Side-chain replacements in a minibinder against a winged helix-turn-helix protein

The target was a winged helix-turn-helix domain-containing protein from Nitrosomonadales.

Target sequence: MEKIKPISQRLRLLELVRLQPFTTLDARRMGIMNPAQRISELCKQGHPIDTIKTWRTDERGHAHYVAMYVWNPQQKRQGELWN

Starting binder sequence: GSSDLGKYVTLYPYIDKNGDLDIIVQAEKNGEKIAIAEFDGDKLVPTPNSKLIKSKKLKRRIRRAARKVIKEYRKNYKKKEYQPPKPIEIPVNQ

Predicted starting complex, target first:
């Protein structure tokens, strides 16, 4: 795997989150060790990404309470119009 | 009841890497978005946070909304271009 710079990491996570939810565990398996910071940067760029805490079980059966990132294209419209 | 879940529960339908429909059920507690249940097909899979769903009426409304999404998926899943609906908000108290 070639060296992954933060810009490339942001682009990879942006592509992924538009396709499906993923957790911090999924990002680490891709070699992205600080996904929370990359997601924060993407959110500051205006991308509508929600962070949802959820339980995930690893391959050994151990449960982890992790961040899951999801694409929510209605994020601003729902919060601004119907609160 | 379910007063700890904020005003809305949100269903997030999506297509996983295998082409199967999944639904994440999200609530807000103490300013944090948490998953309180997930649907694997038409099966509601609880999480440790599912104990926060104390209202039978709320649980029925969640299942009803999920069934509508699942029914539409089953009618259309053979289409390569199928896209699940956008997130669905369900009032906690109604």
């Amino acid at each position: 795997m070639e060296k992954i710079k933060p810009i490339s990491q942001r682009l990879r996570l942006l592509e992924l989150v538009r396709l499906q939810p993923f957790t911090t565990l999924d990002a680490r398996r891709m070699g992205i060790m600080n996904p929370a910071q990359r997601i924060s940067e993407l959110c500051k760029q205006g991308h509508p990404i929600d962070t949802i805490k959820t339980w995930r079980t690893d391959e050994r059966g151990h449960a982890h309470y992790v961040a899951m990132y999801v694409w929510n294209p209605q994020q601003k419209r729902q919060g601004e119009l119907w609160n | 009841g379910s007063s700890d879940l904020g005003k809305y529960v949100t269903l997030y339908p999506y297509i996983d890497k295998n082409g199967d429909l999944d639904i994440i059920v999200q609530a807000e507690k103490n300013g944090e978005k948490i998953a309180i249940a997930e649907f694997d097909g038409d099966k509601l899979v609880p999480t440790p946070n599912s104990k926060l769903i104390k209202s039978k009426k709320l649980k029925r409304r969640i299942r009803r909304a999920a069934r509508k999404v699942i029914k539409e998926y089953r009618k259309n899943y053979k289409k390569k271009e199928y896209q699940p609906p956008k997130p669905i908000e369900i009032p906690v108290n109604q």

All structures and binding effects described here are model predictions, and experiments might show something different.

The first trial made the replacement Ile34Glu in the binder's third strand, where isoleucine only grazed target Ile52, Lys53 and Tyr65. Predicted affinity fell, and the starting binder remained the working design. No reliable pose emerged. A charged group may be poorly accommodated among these largely nonpolar surfaces, despite the nearby lysine.

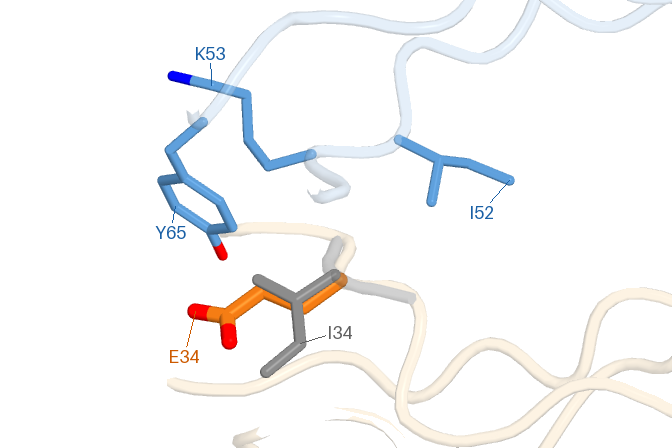
Ile34Glu beside target Ile52, Lys53 and Tyr65, with the old side chain in gray, the new one in orange and target residues in blue. These views use one predicted model apiece and draw its polar contacts as dashes; a bond that most other predictions lack is treated as absent in the text.

The second trial tested Lys33His. Binder Lys33 lay against target Asp50 and Ile52, and its backbone was hydrogen-bonded to that of target Lys53. The calculation strongly disfavored the replacement and could not place the binder with confidence. Histidine is shorter and mostly uncharged, so it probably could not both cover Ile52 and complement the acidic Asp50.

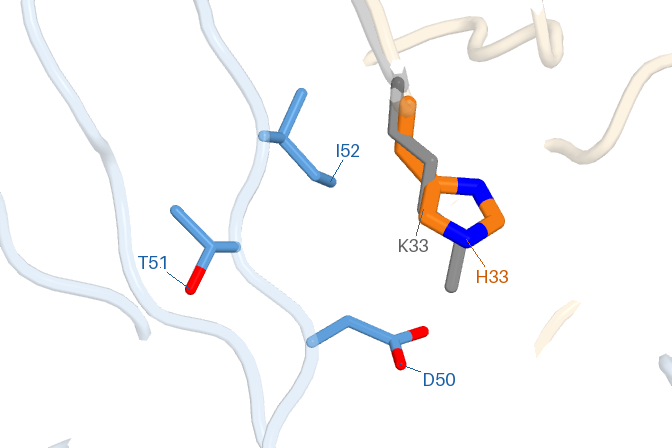
Lys33His with target Asp50, Thr51 and Ile52.

Lys33Ile altered the same contact with target Asp50 and Ile52. This variant was expected to be a much weaker binder, and it too lacked a dependable pose. Isoleucine retains the backbone groups needed for strand pairing, so the two trials together suggested that lysine's reach, flexibility or charge mattered.

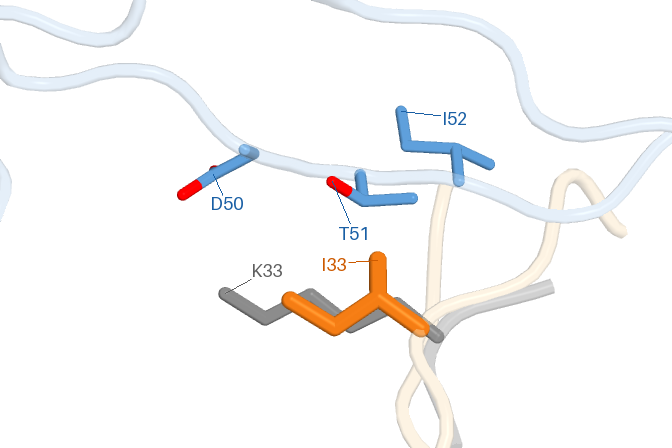
Lys33Ile with target Asp50, Thr51 and Ile52.

Tyr14Asp replaced a ring on the binder's first strand that rested on target Gln20 and Pro21. Predicted affinity fell sharply, and no binding mode could be assigned. Aromatic rings stack well on proline, and a small, charged aspartate presumably offered no equivalent surface.

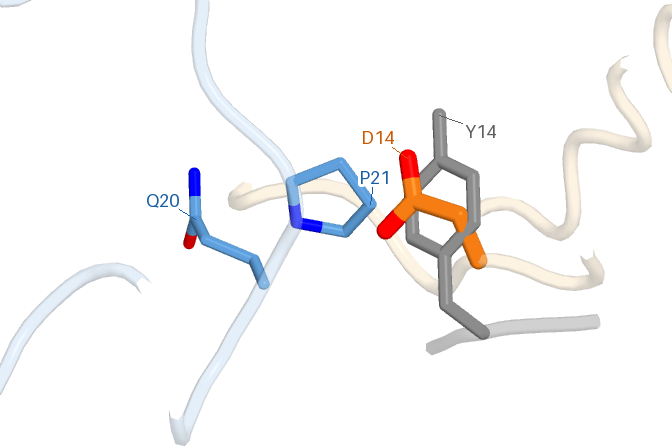
Tyr14Asp with target Gln20 and Pro21.

On the same strand, Tyr12Val replaced a residue that hydrogen-bonded to target Asp50 and contacted Ile52, Val70 and Asn72. The replacement was predicted to be deleterious, and the position of the binder became uncertain. Valine lacks a hydroxyl and is likely too short to span this patch.

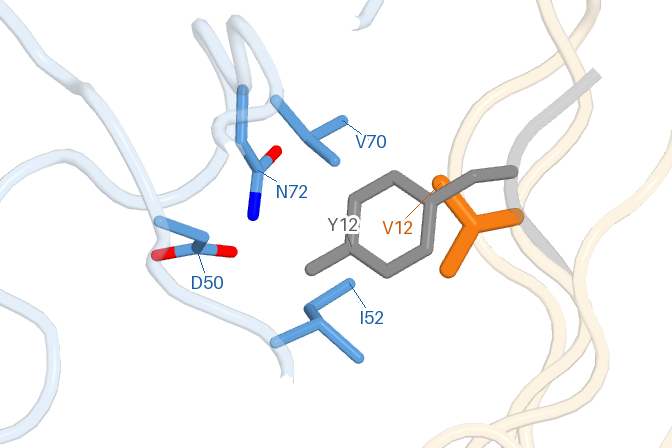
Tyr12Val with target Asp50, Ile52, Val70 and Asn72.

Pro87Val changed a loop residue near the binder's C-terminus that made marginal contact with target Asn72 and Gln74. The modelled interface improved, and this variant became the working design. Valine packed against target Asn72, perhaps because removing the proline ring let the loop settle closer.

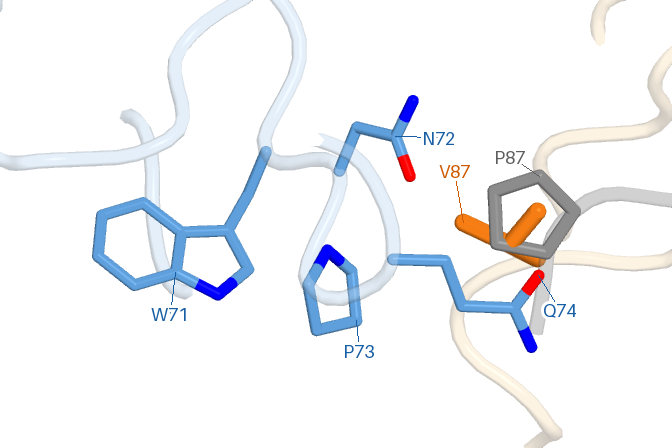
Pro87Val with target Trp71, Asn72, Pro73 and Gln74.

Ile34Leu returned to the isoleucine that skimmed target Ile52, Lys53 and Tyr65. Predicted affinity rose, and Leu34 joined Val87 in the working design. Leucine packed against target Lys53. Elsewhere, binder Tyr12 and Glu38 gained hydrogen bonds to target Asn72 and Thr54, respectively, and binder Val87 reached target Gln74, while binder Glu32 lost its bond to target Tyr65. Unlike glutamate, leucine kept the site nonpolar, and its branching farther from the backbone may have suited the lysine's hydrocarbon stem.

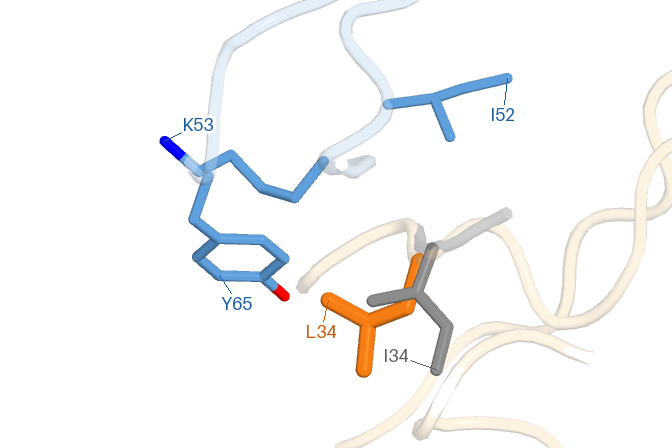
Ile34Leu with target Ile52, Lys53 and Tyr65.

Pro48Lys replaced a proline in the binder's first helix that sat against target Trp55. The change was predicted to be neutral and was not retained. Lysine kept the contact, suggesting that its methylene groups served about as well as the proline ring.

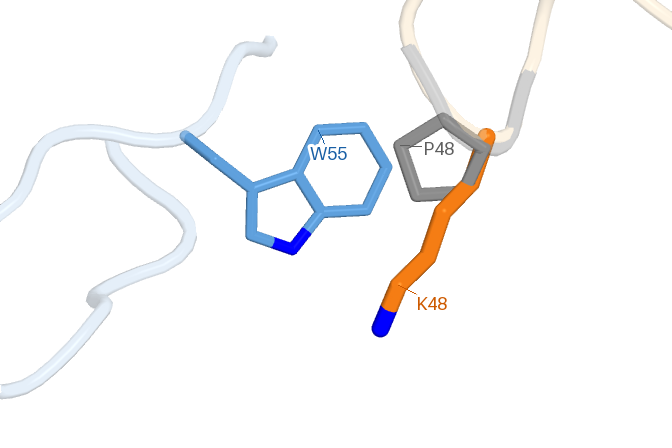
Pro48Lys with target Trp55.

Glu32Gln removed the charge from a third-strand residue that now only brushed target Lys53. Predicted affinity was essentially unchanged, so glutamate stayed. Glutamine made no persistent target contact, and the original charge pairing had probably contributed little.

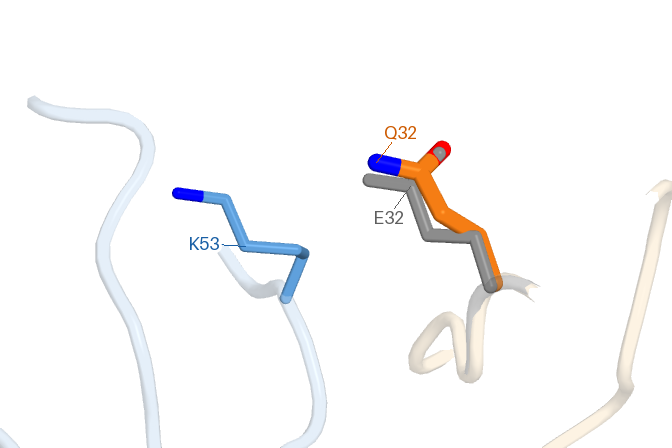
Glu32Gln with target Lys53.

Tyr8Phe deleted the hydroxyl from a first-strand residue in faint contact with target Arg77. The calculation had no clear preference, and tyrosine was kept. Phenylalanine had no lasting contact with the target, consistent with a peripheral position.

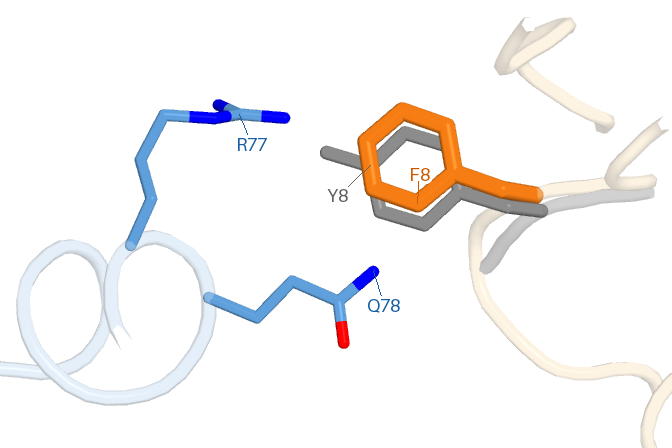
Tyr8Phe with target Arg77 and Gln78.

The next trial was Tyr12Pro. In the working design, this tyrosine hydrogen-bonded to target Asp50 and Asn72 and lay against Ile52, Val70 and Asn72. The modelled interface deteriorated, and the replacement was dropped. The binder shifted, leaving proline in slight contact with target Gln78. Binder Tyr14 left target Pro21 and took over the contacts with Asp50, Val70 and Asn72, while binder Ile24 and Lys33 lost target Pro21 and Asp50, respectively. The arrival of another tyrosine suggested that this patch prefers a hydroxyl-bearing ring, which neither proline nor valine supplies. Proline may also have distorted the strand.

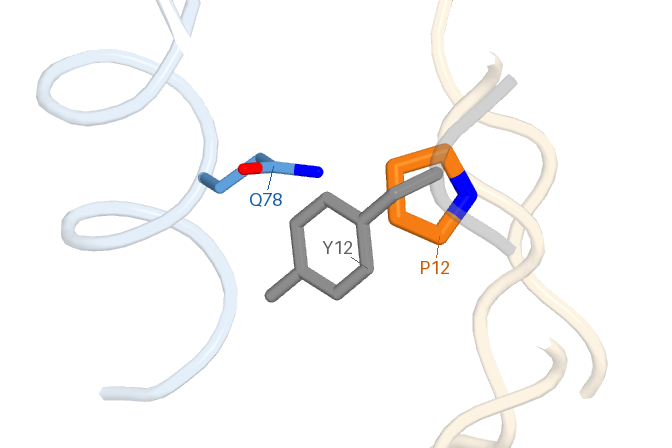
Tyr12Pro with target Gln78, the old binder laid onto the new pose.

Lys17Arg exchanged one basic residue for another in a binder loop that just reached target Gln20. The modelled interface was about as good as before, and lysine remained. Arginine's contact was equally slight, so its larger charged group apparently found nothing more to engage.

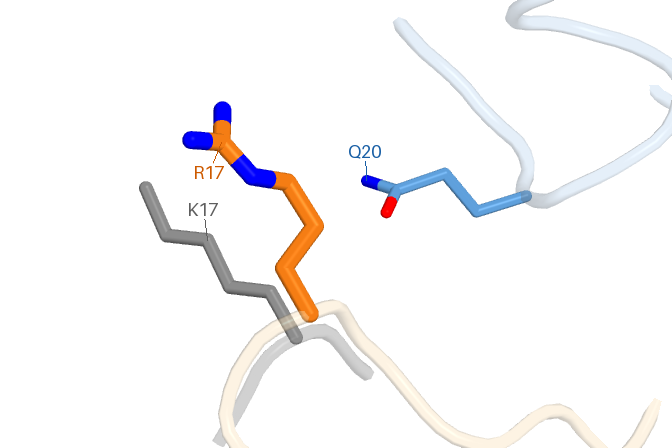
Lys17Arg with target Gln20.

Gln26Ala shortened a side chain on the binder's second strand that leaned on target Ile52. The replacement was favored by the calculation and entered the working design. Alanine still contacted target Ile52, which binder Ile24 now also reached. Binder Tyr12 gained packing on target Asp50 but lost its hydrogen bond and packing with Asn72, and binder Val87 lost contact with target Pro73. Removing a bulky polar group probably allowed a closer nonpolar fit around Ile52.

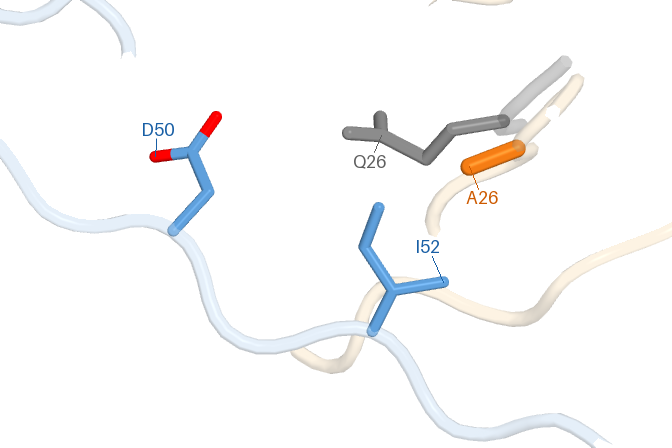
Gln26Ala with target Asp50 and Ile52.

Pro48Lys was then tested in this new background, where the proline still rested on target Trp55. Predicted affinity again held roughly level, and proline was kept. Lysine preserved the contact as before, supporting the view that either hydrocarbon surface sufficed.

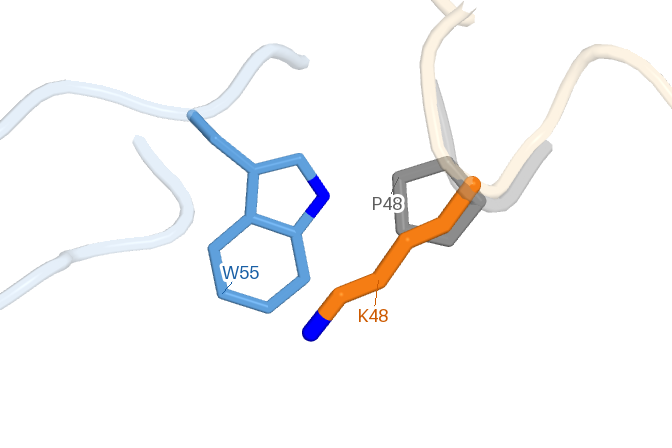
Pro48Lys in the Ala26 background, with target Trp55.

Ala26Glu put an acidic side chain where alanine met target Ile52. The variant was expected to be a far weaker binder and was set aside. Glutamate still touched Ile52, but binder Ile24 no longer did. Binder Tyr12 traded packing on target Asp50 for Asn72, while binder Tyr14 and Val87 regained target Gln20 and Pro73, respectively. The contacts thus largely reverted to those seen with glutamine. Renewed bulk may explain that reversion, and a negative charge against a hydrophobic residue probably added to the cost.

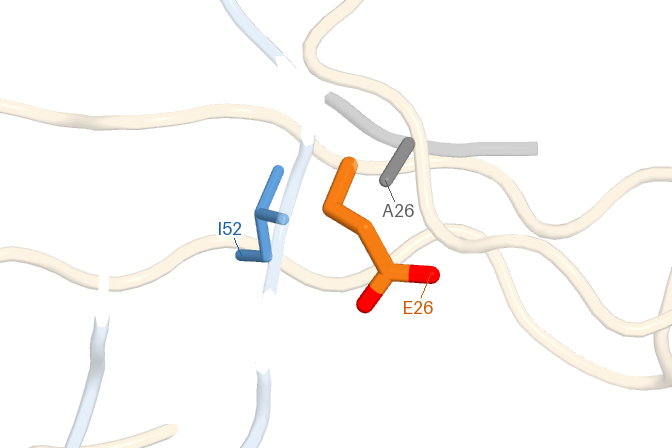
Ala26Glu with target Ile52.

Asn49Arg changed a residue in the binder's first helix that hydrogen-bonded to target Tyr65. It was predicted to be strongly deleterious, and asparagine stayed. Arginine made only glancing contact with Tyr65. Binder Glu38 also lost its hydrogen bond to target Thr54, and binder Ile24 lost target Ile52. The long side chain likely could not reproduce the short-range bond and disturbed the surrounding fit.

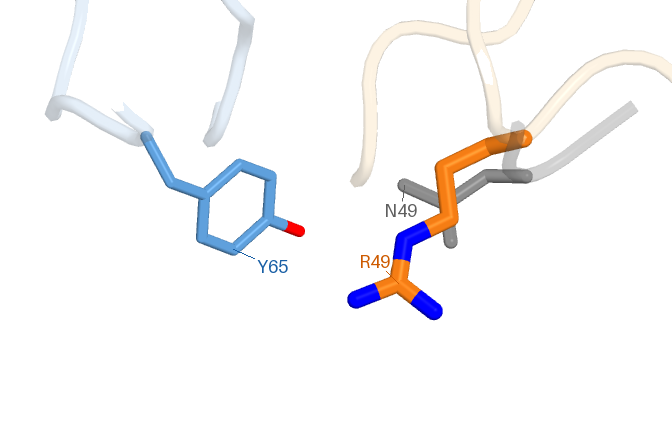
Asn49Arg with target Tyr65.

Glu89Leu replaced a residue on the binder's fifth strand that formed a salt bridge with target Arg77. The replacement was predicted to be neutral and was not adopted. Leucine packed against target Gln78 instead, which may have offset the loss of a salt bridge that was itself worth little.

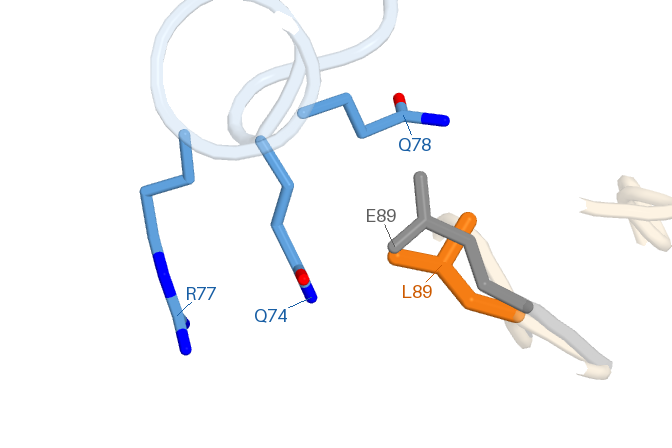
Glu89Leu with target Gln74, Arg77 and Gln78.

The best design overall carried Gln26Ala, Ile34Leu and Pro87Val. It had a confidently modelled interface and was expected to be a much stronger binder than the starting design.

Final binder sequence: GSSDLGKYVTLYPYIDKNGDLDIIVAAEKNGEKLAIAEFDGDKLVPTPNSKLIKSKKLKRRIRRAARKVIKEYRKNYKKKEYQPPKVIEIPVNQ

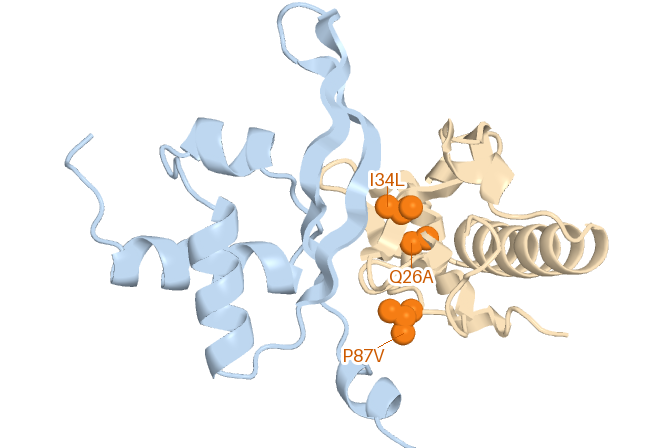
The final complex, with the target in pale blue, the binder in pale orange and side chains that differ from the start as orange spheres.

Taken together, the predictions favored a binder that paired a strand with the target at Lys53, through the backbones of binder Lys33 and Ala35, and closely covered target Ile52. The preferred binder side chains were a tyrosine at position 12 to bond to target Asp50 and cover Ile52 and Val70, a tyrosine at 14 over target Pro21, a long basic lysine at 33, and a short hydrogen-bonding asparagine at 49 for target Tyr65. Nonpolar residues of suitable shape were favored at three further sites: alanine at 26 against target Ile52, leucine at 34 against Lys53, and valine at 87 against Asn72. Binder Ile24, on target Pro21, Ile52 and Met68, and binder Glu38, bonded to target Thr54 and Arg56, also belonged to the interface but were not varied.

The calculations disfavored acidic residues at binder positions 14, 26 and 34, small residues in place of Tyr12, histidine or isoleucine at 33, and arginine at 49. Positions 8, 17, 32, 48 and 89 tolerated the replacements tried, with no predicted gain.